# Editing a minibinder against a DUF6924 domain-containing protein

The target is a DUF6924 domain-containing protein from Tessaracoccus aquimaris.

Target sequence: MSEDIPLPEISSEIPPFIRTWFDDDQAWQSLLRDLAHQHLDQDFDTEYVTIIDDPAYQGMSAGDIIAKALAEAPETGLRWDYCLIADQRAMSAAEFPVLAAPVDAHRHSFRVFARDVAEVVLPIGVGATGWEQYANLDENGVMIPLNRQPPTEL

Starting binder: MRKRRRRLEKIRLLKELIRELRKAKVKDPEEMREMIEEFVERKVGSGMSDEEIQIMLNIIEVLIISLERDGDEIMAEAFRELYEMVEDLEEERR

A model of the two together, with the target as the first chain:
Amino acid sequence: MSEDIPLPEISSEIPPFIRTWFDDDQAWQSLLRDLAHQHLDQDFDTEYVTIIDDPAYQGMSAGDIIAKALAEAPETGLRWDYCLIADQRAMSAAEFPVLAAPVDAHRHSFRVFARDVAEVVLPIGVGATGWEQYANLDENGVMIPLNRQPPTEL
Amino acid sequence: MRKRRRRLEKIRLLKELIRELRKAKVKDPEEMREMIEEFVERKVGSGMSDEEIQIMLNIIEVLIISLERDGDEIMAEAFRELYEMVEDLEEERR
């Protein structure tokens, strides 16, 4: 048997990373390159999220995706509590601001640049940080990374 | 595949450590250090490869920065001590 052991089920430690816009494959490939080159975590690899690159997701909102996942979930329930969505806005803007969307509708969504995804996936995945800590966003709703100054407000 | 599994294992080990530290509500620096030393001895020193140690160090560095942003200084200090112990172990192997 091959030693390529099957990947585990999708989970909050390796959350779904879902493409929803398929009109520009070059933008998608550029986004994946940024995802593979995190600012904080030099060994990060695209395999550290669960990529879903399926045209059936074209144009789906976070709500559509979560509803679909809940409808298809096993009786044990959904194994992840948020997803990352590469939509048209993410692929059309500099630095590819992907949408971080919680399953819990009472929690806010926010954007995170593709190269800063490790600052979400790792602290949430180990339970070091609660979702509420991702409240320091710029004027476009994008998480301000730890290694960048927030916008100056005087 | 093998990197994905190894990384997931490190995330799960650190998740277990965080849970244990928070459950114990440890505030005594010496007690915290002892828990971290036991974790290192039992989980890191018992067979992690150099590649696995580097994966763990990269994750811990992100966690320290995130915990500092959150103002969780007790947990940030715990992870700074963890980083130093794991880094020291790596240097002894070289």

All structures and changes in binding here come from computation, not experiment.

## V62A/R69V

In the binder's third helix, V62 rests against target L40 and L122, and R69 against target L146. The model suggests that V62A/R69V leaves affinity far lower than in the starting design, our initial reference. V69 still reaches L146, but A62 only grazes its leucines, so lost hydrophobic packing may contribute.

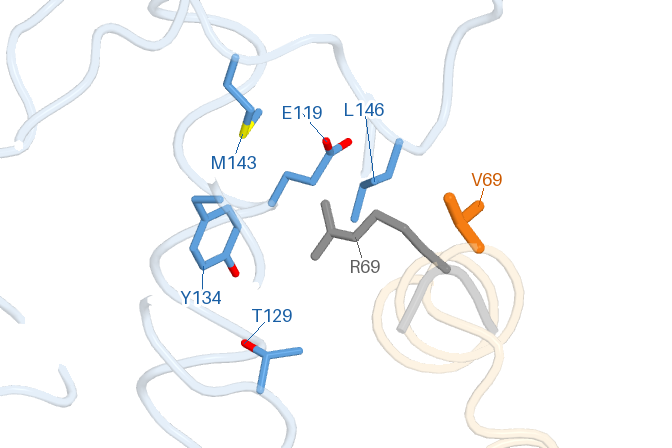
R69V near target E119 and L146, with the old side chain gray, the new one orange and target residues blue. Each close-up shows one of several predicted models, with close polar atoms joined by dashes; the description keeps to bonds found in a majority of the models.

## R12E/D70E

Binder R12, in the first helix, brushes target S11 and E13, while D70 hydrogen-bonds to target T129 and contacts Q133. Upon R12E/D70E, the complex is predicted to form less readily. E12 puts a negative charge beside target E13, and the longer E70 loses the hydrogen bond. Either could explain the decline.

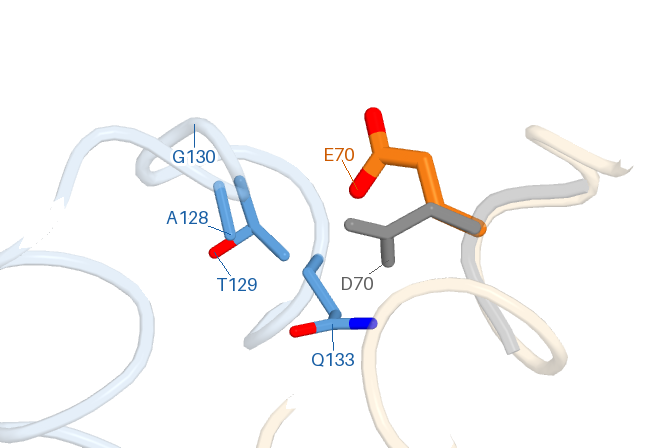
D70E beside target T129 and Q133.

## R5K/L8F

In the first helix, binder R5 hardly reaches target I5, and L8 lies against target E13. Predicted affinity following R5K/L8F turns out lower. K5 has no lasting partner, and F8 adds contact with target I14. Binder S66 and D70 lose their hydrogen bonds to target T129, so the ring may disturb the wider fit.

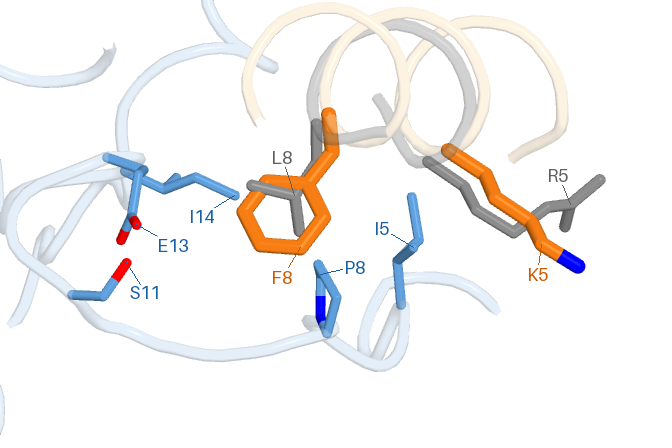
L8F and R5K near target I5, E13 and I14.

## I11Y/L67T

Binder I11 nestles among target E13, L122 and V126, and L67 covers target A128. Following I11Y/L67T, the complex shows severely impaired binding in the model. The mutant cannot be placed reliably. Tyrosine may crowd a site suited to isoleucine, while threonine offers less nonpolar surface.

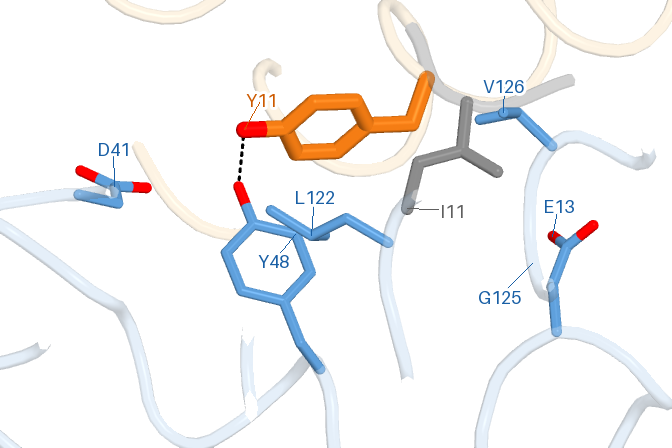
I11Y among target E13, L122 and V126.

## R5F/L67M

This mutant revisits binder R5, at the fringe near target I5, and L67, over target A128. The model suggests that R5F/L67M leaves affinity about where it was, and the reference stays. F5 finds no stable contact and M67 only skims A128, so close packing by leucine there seems dispensable.

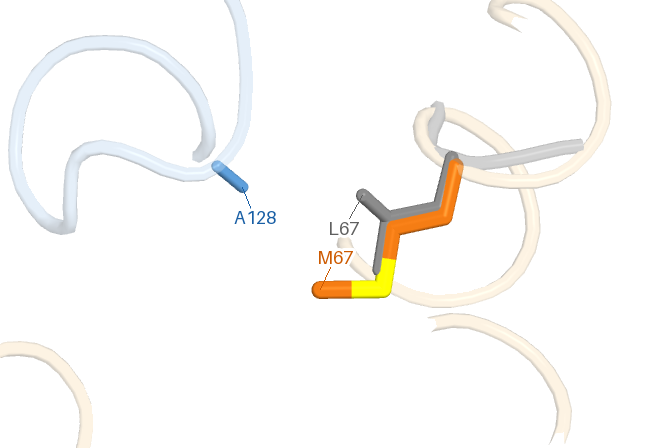
L67M next to target A128.

## V62G/L67D

Both edits fall in the third helix, where binder V62 meets target L40 and L122, and L67 meets target A128. Upon V62G/L67D, the complex is expected to form far less readily. No trustworthy binding arrangement emerges. Glycine removes a side chain and tends to destabilize helices, while aspartate brings charge to a nonpolar contact.

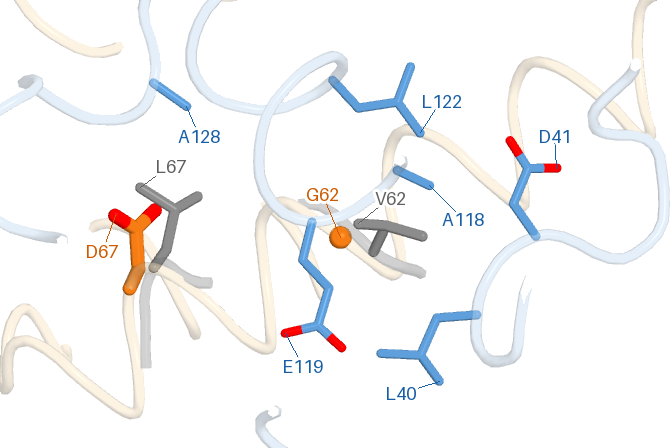
V62G and L67D, overlaid on the reference pose, near target L40, L122 and A128.

## L63V/D70N

Binder L63 spans target L122, P123 and V126, and D70 engages target T129 and Q133. Computed affinity following L63V/D70N turns out higher, and this mutant becomes the reference.

V63 keeps only V126, and N70 keeps Q133 without the hydrogen bond to T129. Meanwhile, binder I11, R12 and L14 gain contacts with target G125, E13 and V126, respectively. The smaller valine may let the first helix settle closer, and asparagine removes a negative charge facing an acidic protein. Their separate contributions are unknown.

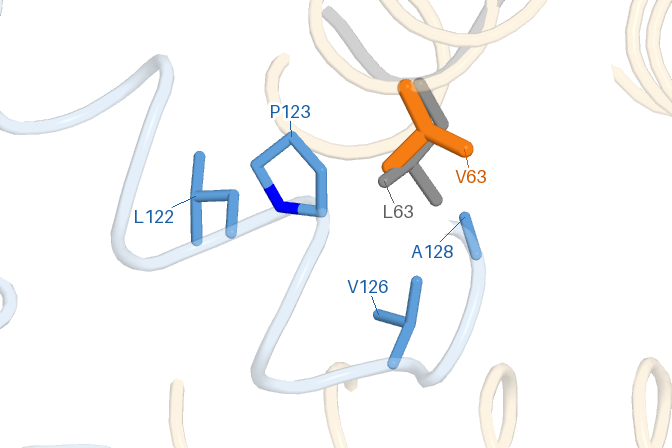
L63V near target L122, P123 and V126.

## R4K/R12N

In the new reference, binder R4 touches target I14 and hydrogen-bonds to T50 and the V49 backbone. Binder R12 forms a salt bridge with target E13, though it also approaches the like-charged R79. Following R4K/R12N, the complex shows greatly impaired predicted binding.

The binder shifts, and neither new residue holds a contact. Lysine keeps the charge but lacks arginine's broad hydrogen-bonding group, and asparagine cannot form a salt bridge, so both anchors may be lost together.

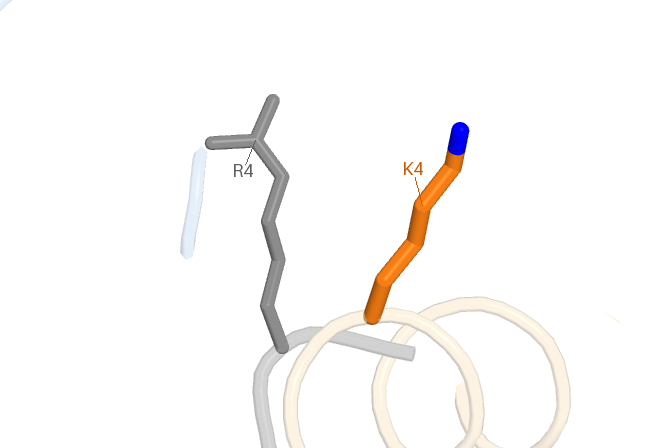
R4K, with the reference binder overlaid on the mutant's pose and no target residue near enough to draw.

## L14F/R69L

Binder L14 leans on target V126, and R69 on target L146. The model suggests that L14F/R69L leaves affinity much lower than before. Both replacements keep those partners, yet the binder changes position. The larger ring may force this movement, although the contacts alone do not explain the loss.

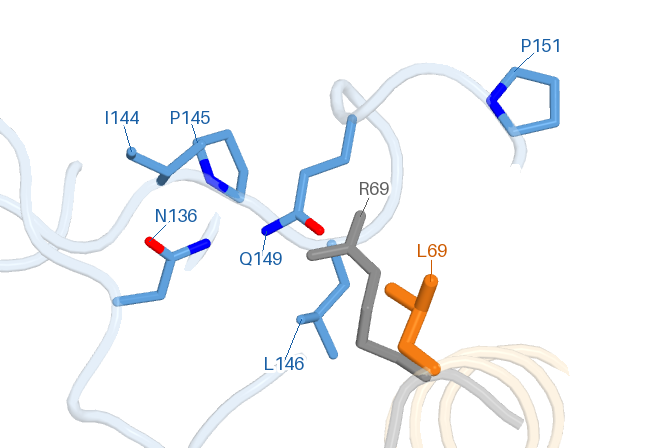
R69L near target L146, Q149 and P151.

## R4M/R69K

Binder R4 contacts target I14, V49 and T50, and R69 lies along target L146. Upon R4M/R69K, the modelled complex forms less readily. K69 retains L146. M4 lies against target I14 and E47 and bonds to E47 through its backbone, but the hydrogen bonds to V49 and T50 disappear. As with R4K, arginine's polar tip may be what is missing.

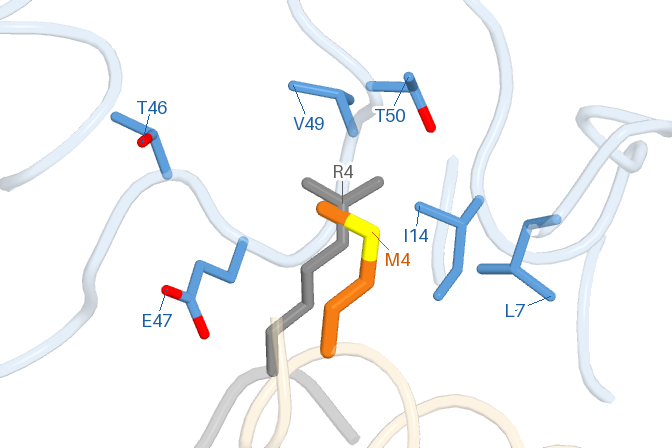
R4M among target I14, E47, V49 and T50.

## L8E/V63F

Binder L8 sits against target E13, and V63 against target V126. Affinity following L8E/V63F turns out far lower in the prediction. No dependable pose is found. Glutamate could repel E13, and phenylalanine may overfill a site that accommodates valine or leucine.

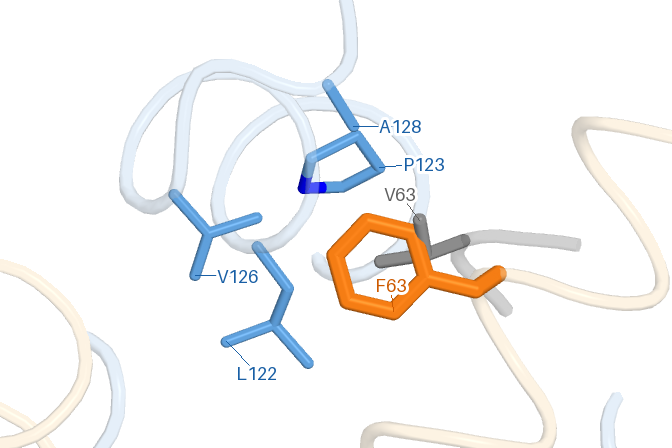
V63F facing target L122, P123 and V126.

## G47K/R69Y

Binder G47 lies in a loop with no persistent target contact, while R69 touches target L146. Following G47K/R69Y, the complex shows essentially unchanged computed binding, so the edits are not kept. K47 remains unengaged. Y69 contacts target L146, Q149 and N136, and hydrogen-bonds to N136. Additional contacts need not improve a prediction.

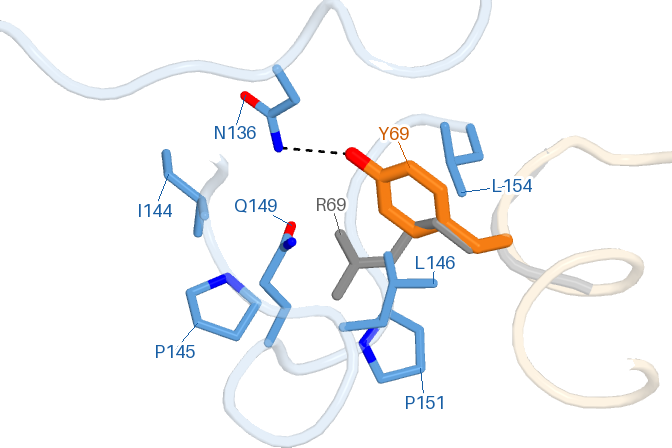
R69Y beside target N136, L146 and Q149.

## R12A/R22S

Binder R12 pairs with target E13, and R22 hydrogen-bonds to the backbone of target G127 and A128. The model suggests that R12A/R22S leaves affinity lower than before. Neither short replacement maintains a contact, so reach probably matters. Every mutant replacing R12 has fared worse, although each carries another edit.

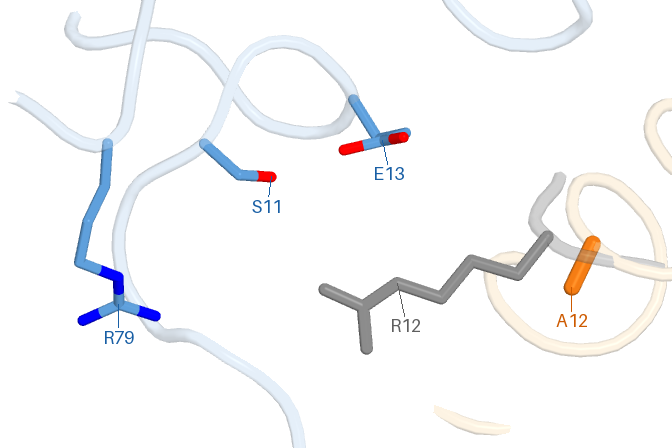
R12A near target S11, E13 and R79.

## R7Y/I18L

In the first helix, binder R7 lies against target F44 and Y48, and I18 against target V126, G127 and A128. Upon R7Y/I18L, the complex is predicted to form more readily, making this mutant the reference.

Y7 keeps both aromatic partners, adds target E47 and hydrogen-bonds to the backbone of target D45. L18 preserves the old contacts, and binder L8 gains target S11 and I14, though R4 loses its bond to target T50. Tyrosine plausibly suits this loop by combining a ring with a hydroxyl. Leucine's preference for helices could also help.

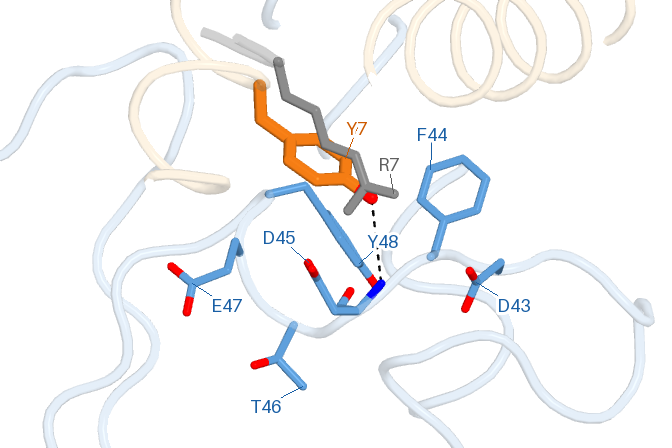
R7Y beside target F44, D45, E47 and Y48.

## I59K/E68I

In the third helix, binder I59 presses on target L122, while E68 just reaches target P151 and T152. Modelled affinity following I59K/E68I turns out much lower. K59 still touches L122 and gains a salt bridge with target D41, whereas I68 has no firm contact. The new ion pair may not repay the cost of placing charge against a hydrophobic patch.

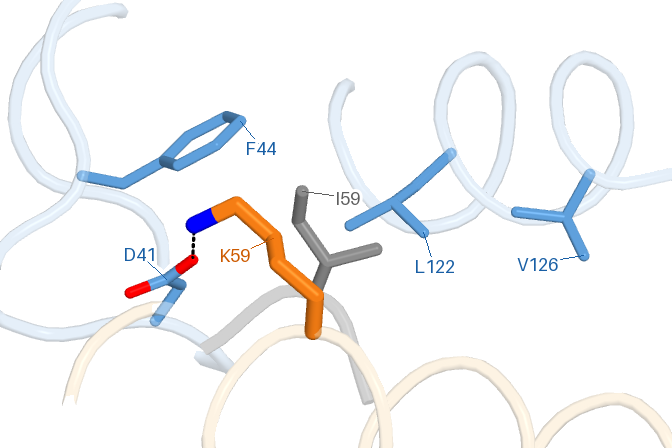
I59K near target D41, F44 and L122.

## L14E/E73N

Binder L14 contacts target V126, and E73, in the fourth helix, contacts target L154. Following L14E/E73N, the complex shows sharply impaired binding in the calculation. Both contacts vanish, the binder moves, and its Y7 leaves target F44 and E47. Together with L14F, this suggests that position 14 needs a nonpolar side chain of moderate size.

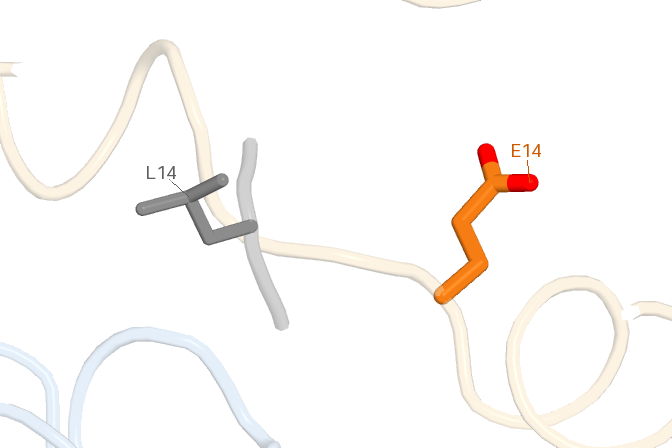
L14E, with the reference binder superimposed on the mutant's pose and no target residue within drawing range.

## K3N/E68D

Binder K3 touches target E47, and E68 sits at the margin near target P151 and T152. The model suggests that K3N/E68D leaves affinity roughly where it was, and the reference stands. N3 hydrogen-bonds to target D45 and, through its backbone, to E47, while D68 has no steady partner. These peripheral positions appear to tolerate polar exchanges.

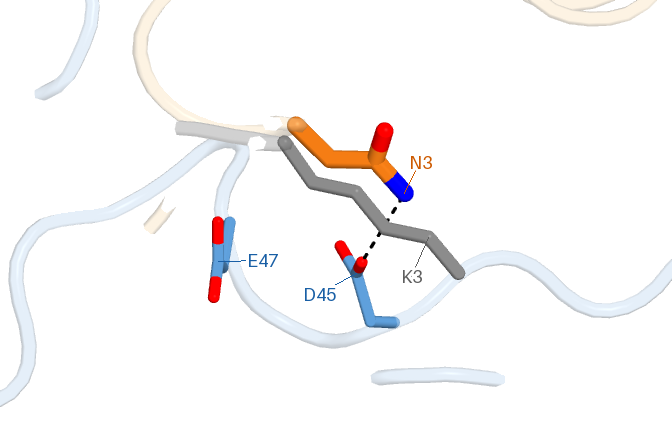
K3N beside target D45 and E47.

## The final design

The best design carries R7Y/I18L/L63V/D70N. Its predicted binding is far better than that of the start, and its interface is modelled with confidence.

Final binder: MRKRRRYLEKIRLLKELLRELRKAKVKDPEEMREMIEEFVERKVGSGMSDEEIQIMLNIIEVVIISLERNGDEIMAEAFRELYEMVEDLEEERR

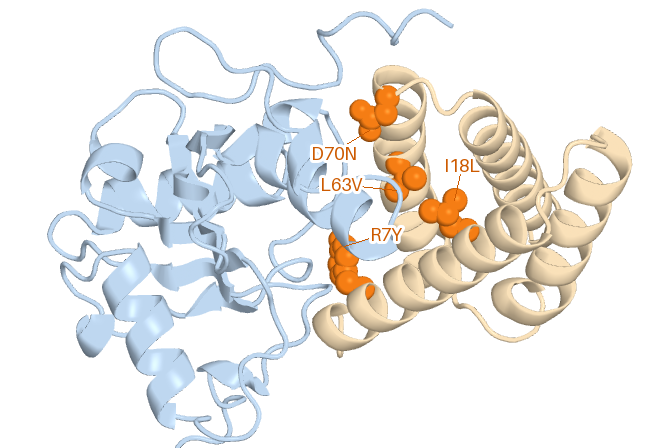
The whole final complex, with the target pale blue, the binder pale orange and the changed side chains as orange spheres.

## What this target wants from a binder

The predictions favor aliphatic side chains from the binder's first and third helices against target L122 through A128. Binder I11, L14, L18, I59, V62 and V63 carry this surface, with L67 at its edge. Around it, they favor Y7 against the target's F44–Y48 loop, L8 by target E13 and I14, and neutral N70 by target Q133. Long, basic residues suit the rim: binder R4 near target I14 and E47, R12 and K15 paired with target E13, and R22 reaching the target G127 backbone.

The predictions disfavor rings at binder positions 8, 11, 14 and 63, charge at 8, 14, 59 and 67, and trimming V62. Positions 3, 5 and 47 look more permissive. Because every mutant combines edits, these preferences are inferences, best supported where several mutants agree.